User: Two sequences to start from. The target is a VanZ-like domain-containing protein from Noviherbaspirillum, possibly just one domain of it.
Target: MKNRQMLARWLLAAISRSGWASATLFGCYLLASLVFDAYSLYWWLDSVTHFSGGAALSYFLLDLFDSADDVVGPIPHPIRMVLVFSCVSSAAVFWEFYEFLCDYFLGTAMQLGLADTISDLFFGLLGSAAFLALHRWQGAFSRAGKRARPAKG
The binder is a 69-residue minibinder.
Starting binder: SKKKEKEEKIKEIKKKLKNMKKVPKVAFFFLFKSIKKGNAFLTFLLLMQLVKSRRGAKHLKKELKRLQQ

Here is the predicted structure of the unmutated complex.
Amino acid sequence: MKNRQMLARWLLAAISRSGWASATLFGCYLLASLVFDAYSLYWWLDSVTHFSGGAALSYFLLDLFDSADDVVGPIPHPIRMVLVFSCVSSAAVFWEFYEFLCDYFLGTAMQLGLADTISDLFFGLLGSAAFLALHRWQGAFSRAGKRARPAKG
Amino acid sequence: SKKKEKEEKIKEIKKKLKNMKKVPKVAFFFLFKSIKKGNAFLTFLLLMQLVKSRRGAKHLKKELKRLQQ
Repeated sequence: MKNRQMLARWLLAAISRSGWASATLFGCYLLASLVFDAYSLYWWLDSVTHFSGGAALSYFLLDLFDSADDVVGPIPHPIRMVLVFSCVSSAAVFWEFYEFLCDYFLGTAMQLGLADTISDLFFGLLGSAAFLALHRWQGAFSRAGKRARPAKG
Repeated sequence: SKKKEKEEKIKEIKKKLKNMKKVPKVAFFFLFKSIKKGNAFLTFLLLMQLVKSRRGAKHLKKELKRLQQ
């Protein structure tokens, strides 16, 4: 009975913790676009945007799964990494679907062509992989993390 | 002919740009609403929407200028 309420609270808490970091970053991208027209000046900036989006989503998902022990039980670290990368990959695909739907129904121009879409997917996944590699590297040099979690009485 | 193709492409781009004028207004309205309600996820999605839509509109404007030269 309480599992659905616990799941909802867990999801909302995770979104609040890491969602505002992502919103702040993308707010800076919007300001750069509005103030400096940065996406017109720097052809590579969209790739950086997708890279940082993949990394930010990985940060969110890793925080989500790291806080999941009380909800779904412990998940082994290699499986967590695969789950995070797979979820980011799925999210990247769904975002490109959303861009297509916006272009089709709203008449936007979010998708600039096949090469742009493939690049967006590639850099999003690369950002996720880079974040997870850095996370693993930091874990190899630091032992203070998840194993320090208090034991239940 | 190539002139007819160019004129059709110019017409198509102008129509797209006209249709896109409403998108930033609606997106900013909901962006402010989502920030006031504290919905970080919706705020993030609307920021992504604004960034990508603006990039697309600028790309079309640049292409239009190139075709009209």
Where does it sit on the target?

Model: Everything here, structures and binding effects alike, is computed; none of it has been measured. In the model, the binder's helix 2 does most of the work. Its A40, T43, F44, L47, L50 and V51 lie along a greasy, aromatic stretch of target helices that includes W20, F26, Y29 and L30. Further along, the binder's K52 and R55 pair with target acids, among them D46, D116 and D120. Helix 1 adds M20 and V23 near the target loop at T108 and A109, and F28 against L30. Each step is judged against the current lead, and a substitution is kept only if it is predicted to improve on it.

User: Step 1 is L47V. L47 is in the middle of helix 2 and touches the target's A23, F26, G27 and L30. What does a shorter side chain do there?

Model: It is expected to hurt, and by a large margin, so the current lead keeps L47. V47 holds on to F26 alone, and the binder's A40 and T43 also lose W20. F44 and L45 pick up W95, which evidently doesn't compensate. Valine is probably too small to fill the space leucine fills.

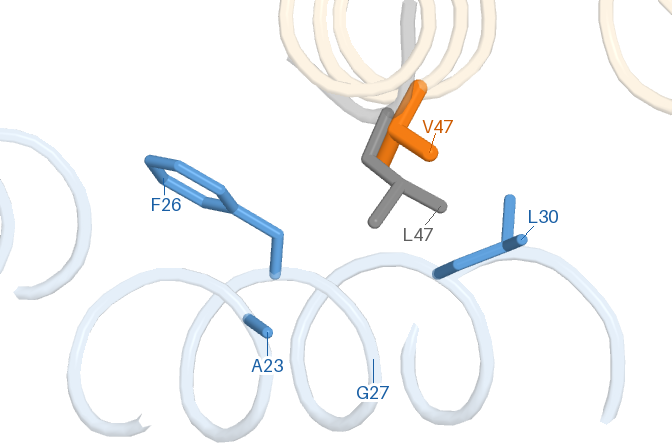
Close-up of L47V, with the old side chain in gray, the new one in orange and the target's A23, F26, G27 and L30 in blue. These views use one predicted model apiece and draw its polar contacts as dashes; only those that persist from model to model count as bonds in the text.

User: Step 2 is G38I, in the loop between the helices. G38 has only a marginal contact with the target's W20. Could isoleucine make more of it?

Model: The predicted effect is strongly negative, and the lead stands. The model doesn't settle on a trustworthy placement for this variant, so there are no new contacts to read. Perhaps the loop has little room for a side chain where glycine has none.

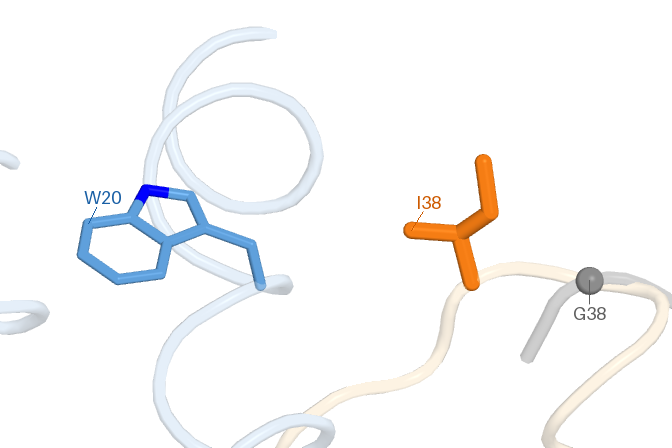
Close-up of G38I near the target's W20.

User: Step 3 tries G38F at the same place, putting an aromatic ring near W20.

Model: G38F underperforms the current lead in silico, again by a wide margin, and G38 stays. Once more the predicted placement is too uncertain to interpret. Being aromatic doesn't rescue the position, which fits the idea that bulk is the problem.

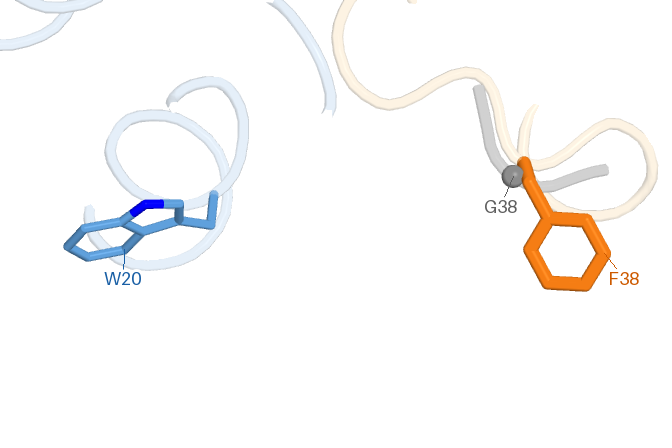
Close-up of G38F near the target's W20.

User: Step 4 returns to position 47 with L47F. Leucine there touches A23, F26, G27 and L30; phenylalanine is larger and aromatic.

Model: A large predicted loss, so L47 remains. No reliable arrangement emerges for F47, and its contacts can't be described. Since the smaller valine also does badly, the likeliest reading is that this spot suits a side chain of leucine's size.

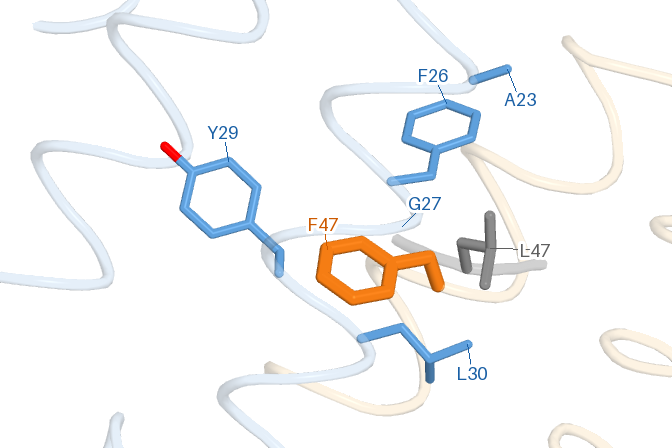
Close-up of L47F with the target's A23, F26, G27, Y29 and L30.

User: Step 5 is H59W, towards the end of helix 2. H59 rests against the target's L112. Does a bigger aromatic help?

Model: It is expected to hurt, clearly though not drastically, and H59 stays in the lead. W59 still meets L112, so the local contact doesn't explain the result. The changes lie elsewhere: F28 loses L30, and A40 loses G19 and W20, while F44 gains W95 and L45 gains Y98, partly through a backbone hydrogen bond. Those losses may contribute.

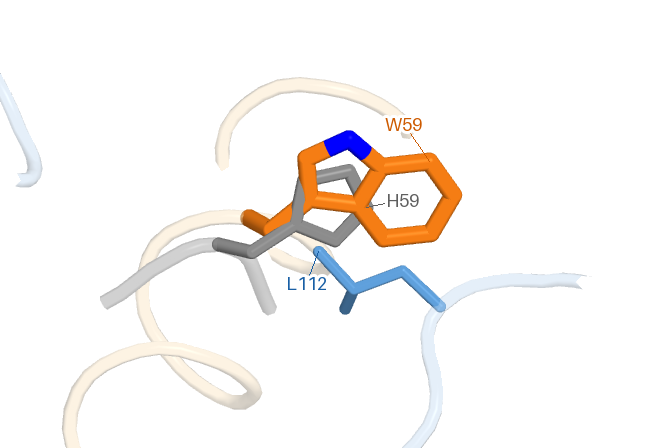
Close-up of H59W with the target's L112.

User: Step 6 is N39M, next to G38 in the loop. N39 only just reaches W20, and methionine would swap a polar side chain for a greasy one.

Model: The predicted effect is negative and large; the current lead is unchanged. The model offers no dependable pose for M39, so the contacts can't say why. One possibility is that this loop position favors a polar residue.

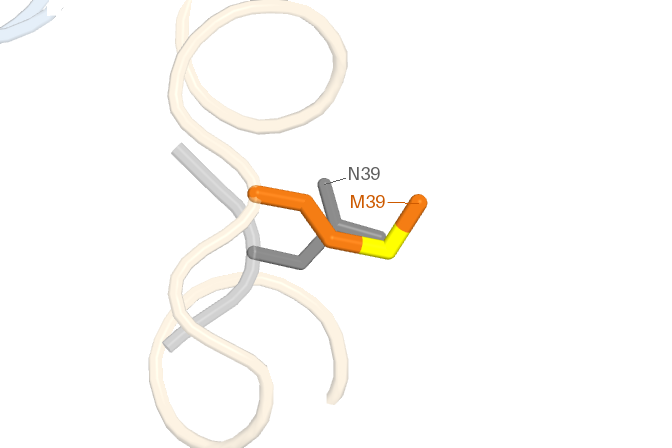
Close-up of N39M, with no target residue close enough to be drawn.

User: Step 7 is L50I. L50 sits on the target's L30 from helix 2. Isoleucine has the same number of atoms and is just as greasy, so is the swap neutral?

Model: Not according to the predictions: L50I falls far behind the current lead, which keeps L50. The variant's pose is too uncertain to give contacts. With size and greasiness matched, the difference may lie in side-chain shape, since isoleucine branches closer to the backbone.

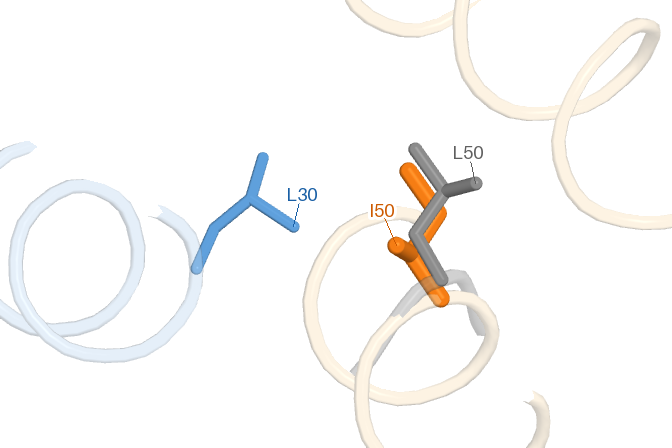
Close-up of L50I with the target's L30.

User: Step 8 goes back to the loop with G38R. Here glycine, with its marginal touch on W20, gives way to a long, charged side chain.

Model: G38R underperforms in silico, plainly but less severely than isoleucine or phenylalanine did, and G38 is retained. R38 finds no lasting contact with the target. Greasy, aromatic and charged replacements have now all scored poorly here, so the shared feature, a side chain where there was none, is the simplest suspect.

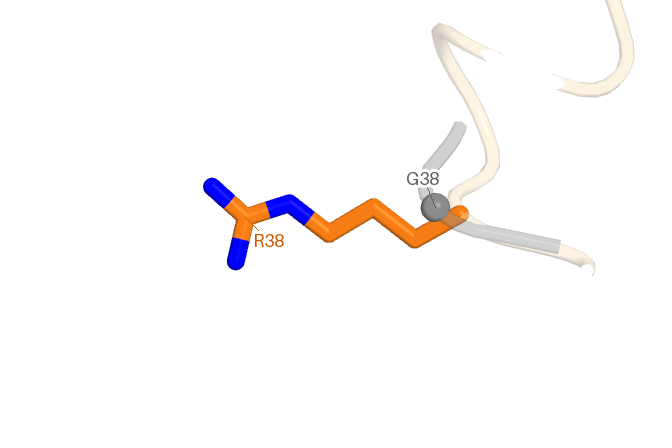
Close-up of G38R, with the old binder laid onto the new pose and no target residue close enough to be drawn.

User: Step 9 is H59I. The histidine touches L112, and isoleucine is greasy like that leucine.

Model: The match in character doesn't pay off: the predicted effect is negative, of moderate size, and H59 stays. I59 does touch L112. As with W59, though, F28 loses L30 and A40 loses G19 and W20, even as L45 gains Y98 and M48 gains Y29. Keeping L112 is evidently not enough, and the weakened contacts elsewhere may matter more.

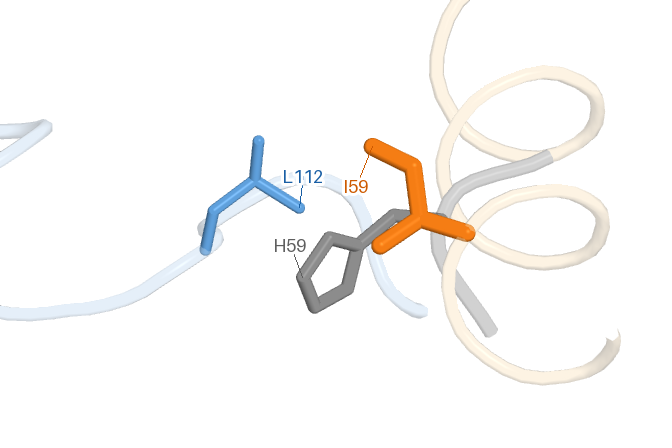
Close-up of H59I with the target's L112.

User: Step 10 is K52Y. K52 forms salt bridges with the target's D46, E99 and D120, hydrogen-bonds to H50 and touches M110. Can tyrosine stand in?

Model: It is expected to hurt badly, so the lysine remains in the lead. Y52 keeps a hydrogen bond to D46 and touches W95 and M110, but every salt bridge is gone. Tyrosine carries no positive charge to offer three acids, which is the likely cause. F28 and A40 also lose their contacts with L30, G19 and W20.

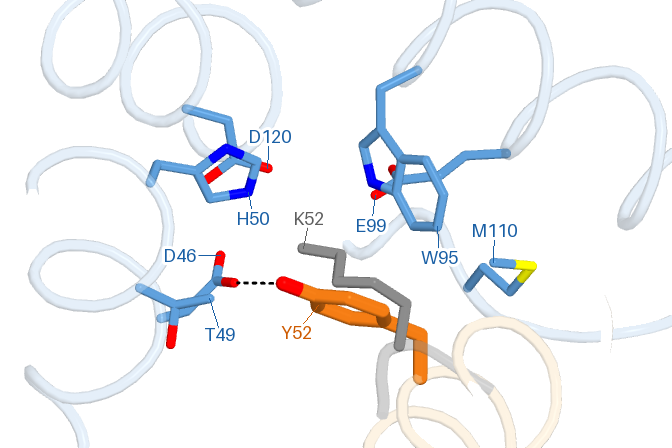
Close-up of K52Y with the target's D46, T49, H50, W95, E99, M110 and D120.

User: Step 11 is V51I. V51 touches the target's Y29, L30 and Y39 from helix 2, and isoleucine is slightly larger.

Model: V51I outperforms the current lead in silico, so it is carried forward, and I51 is part of the lead from here on. I51 keeps all three contacts and adds F26, while nearby M48 now reaches T49 and H50. The extra greasy bulk probably covers more of this aromatic surface.

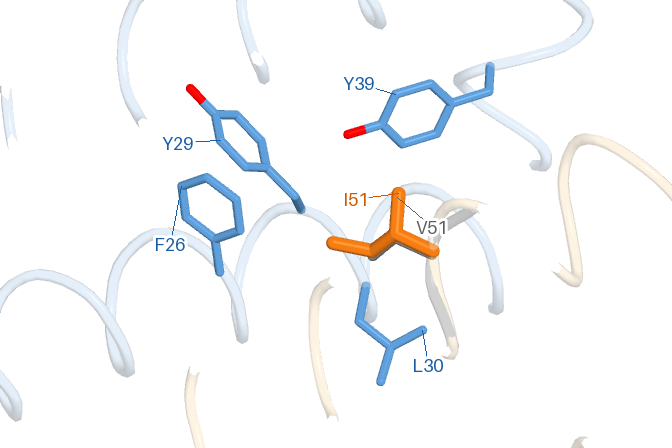
Close-up of V51I with the target's F26, Y29, L30 and Y39.

User: Step 12 puts F29Y on the lead with I51. F29 is in helix 1 and has no steady contact with the target. The change adds one hydroxyl group.

Model: Small as it is, the predicted effect is strongly negative, and F29 stays. Y29 doesn't touch the target either. K58 gains a salt bridge with D37, but F28 loses L30 and A40 loses G19 and W20. The hydroxyl may sit poorly among greasy neighbors within the binder, though the target contacts can't confirm that.

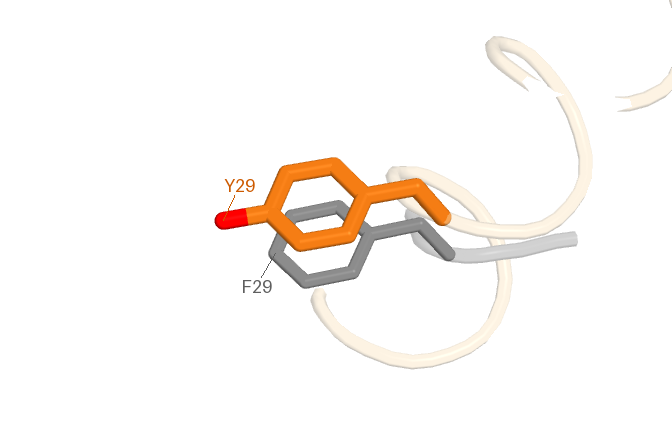
Close-up of F29Y, with no target residue close enough to be drawn.

User: Step 13 is P24I, also in helix 1. P24 has no steady contact with the target.

Model: The predicted effect is positive, and P24I joins V51I in the current lead. I24 makes no steady target contact itself. Instead, the side chain of N19 gains hydrogen bonds to the backbone of L106 and G107, while V23 loses T108, K52 loses M110 and R54 loses its packing against S33. The benefit is therefore probably indirect; proline often disturbs a helix, and isoleucine may suit this one better.

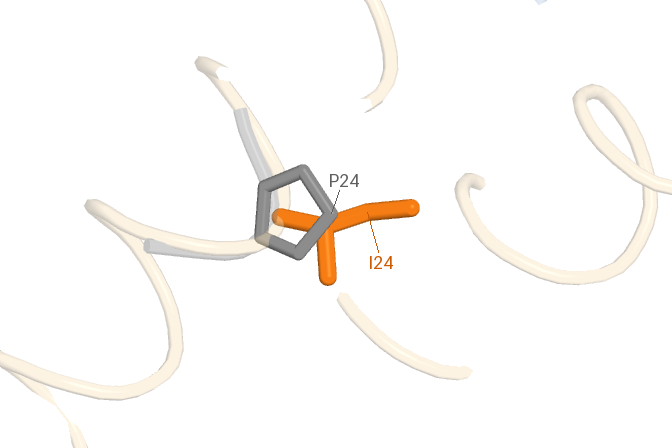
Close-up of P24I, with no target residue close enough to be drawn.

User: Step 14 is Q49L on that lead. Q49 hydrogen-bonds to the target's Y98 and packs against Y98 and M110. Is a purely greasy side chain better?

Model: Q49L is expected to hurt, and heavily, so Q49 is kept. L49 still packs against Y98 and M110, but the hydrogen bond is lost because leucine has no polar group to make it. That is the likely reason, though M48 also loses H50.

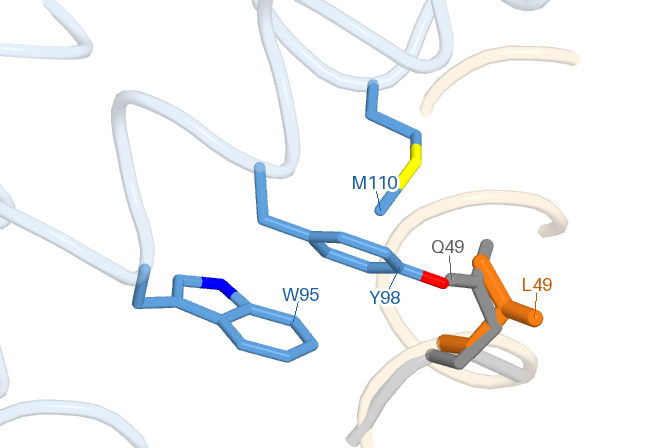
Close-up of Q49L with the target's W95, Y98 and M110.

User: Step 15 is F32I, in helix 1. F32 has no steady contact with the target, and the change trades an aromatic ring for a smaller greasy side chain.

Model: The predictions see essentially no difference, and the current lead continues with F32. I32 makes no steady target contact either. Both side chains are greasy, which may be all this position asks for.

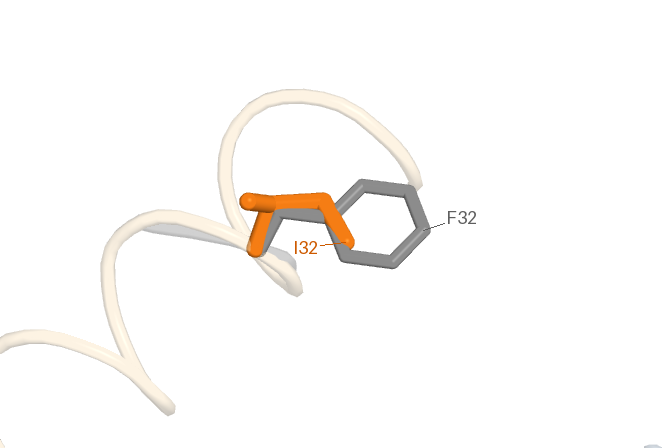
Close-up of F32I, with no target residue close enough to be drawn.

User: Step 16 is K16M, early in helix 1. K16 comes only marginally near the target's G107, T108 and A109.

Model: Its predicted effect is about neutral, so it isn't carried forward. M16 does settle against A109, yet that added contact brings no predicted advantage. It may simply be too minor to count.

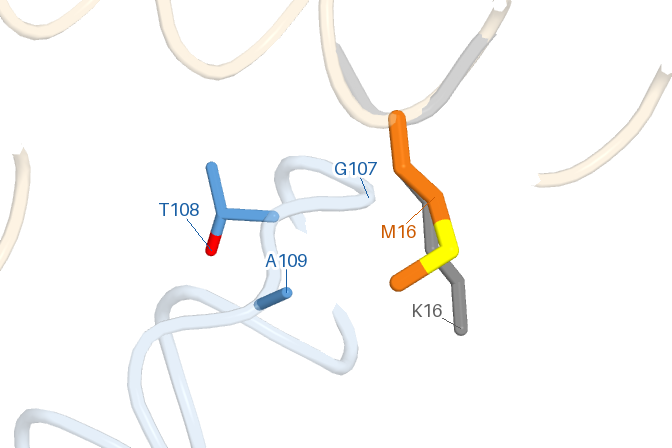
Close-up of K16M with the target's G107, T108 and A109.

User: Which design is the overall best, then, and what does this target want from a binder?

Model: The best is the lead after step 13, the starting binder with V51I and P24I. Its predicted gain over the start is large.
Final binder: SKKKEKEEKIKEIKKKLKNMKKVIKVAFFFLFKSIKKGNAFLTFLLLMQLIKSRRGAKHLKKELKRLQQ

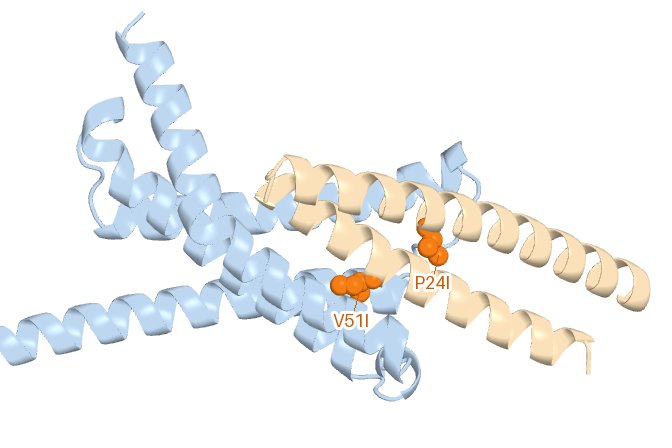
The whole final complex, with the target in pale blue, the binder in pale orange and the side chains that differ from the start as orange spheres.

The predictions favor a helix with a greasy face and a charged end. On the greasy face, L47 and L50 meet F26 and L30, and both seem particular: valine and phenylalanine fail at 47, and even isoleucine fails at 50. Position 51 gains from isoleucine, which spans F26, Y29, L30 and Y39. Among these, Q49 should stay able to hydrogen-bond to Y98, as greasy contact alone looks insufficient.

At the charged end, position 52 wants a positive charge for D46 and D120; tyrosine is a poor substitute. R55 also pairs with D46 and D116, but no step tests it. H59 is best left alone, although its contact with L112 doesn't explain why.

Away from the main contact surface, the predictions favor keeping glycine at 38, asparagine at 39 and phenylalanine at 29, and replacing the proline at 24 with isoleucine. Positions 16 and 32 tolerated the one change each was given. The broader caution is that a new contact, or a greasier side chain, is not in itself a predicted improvement.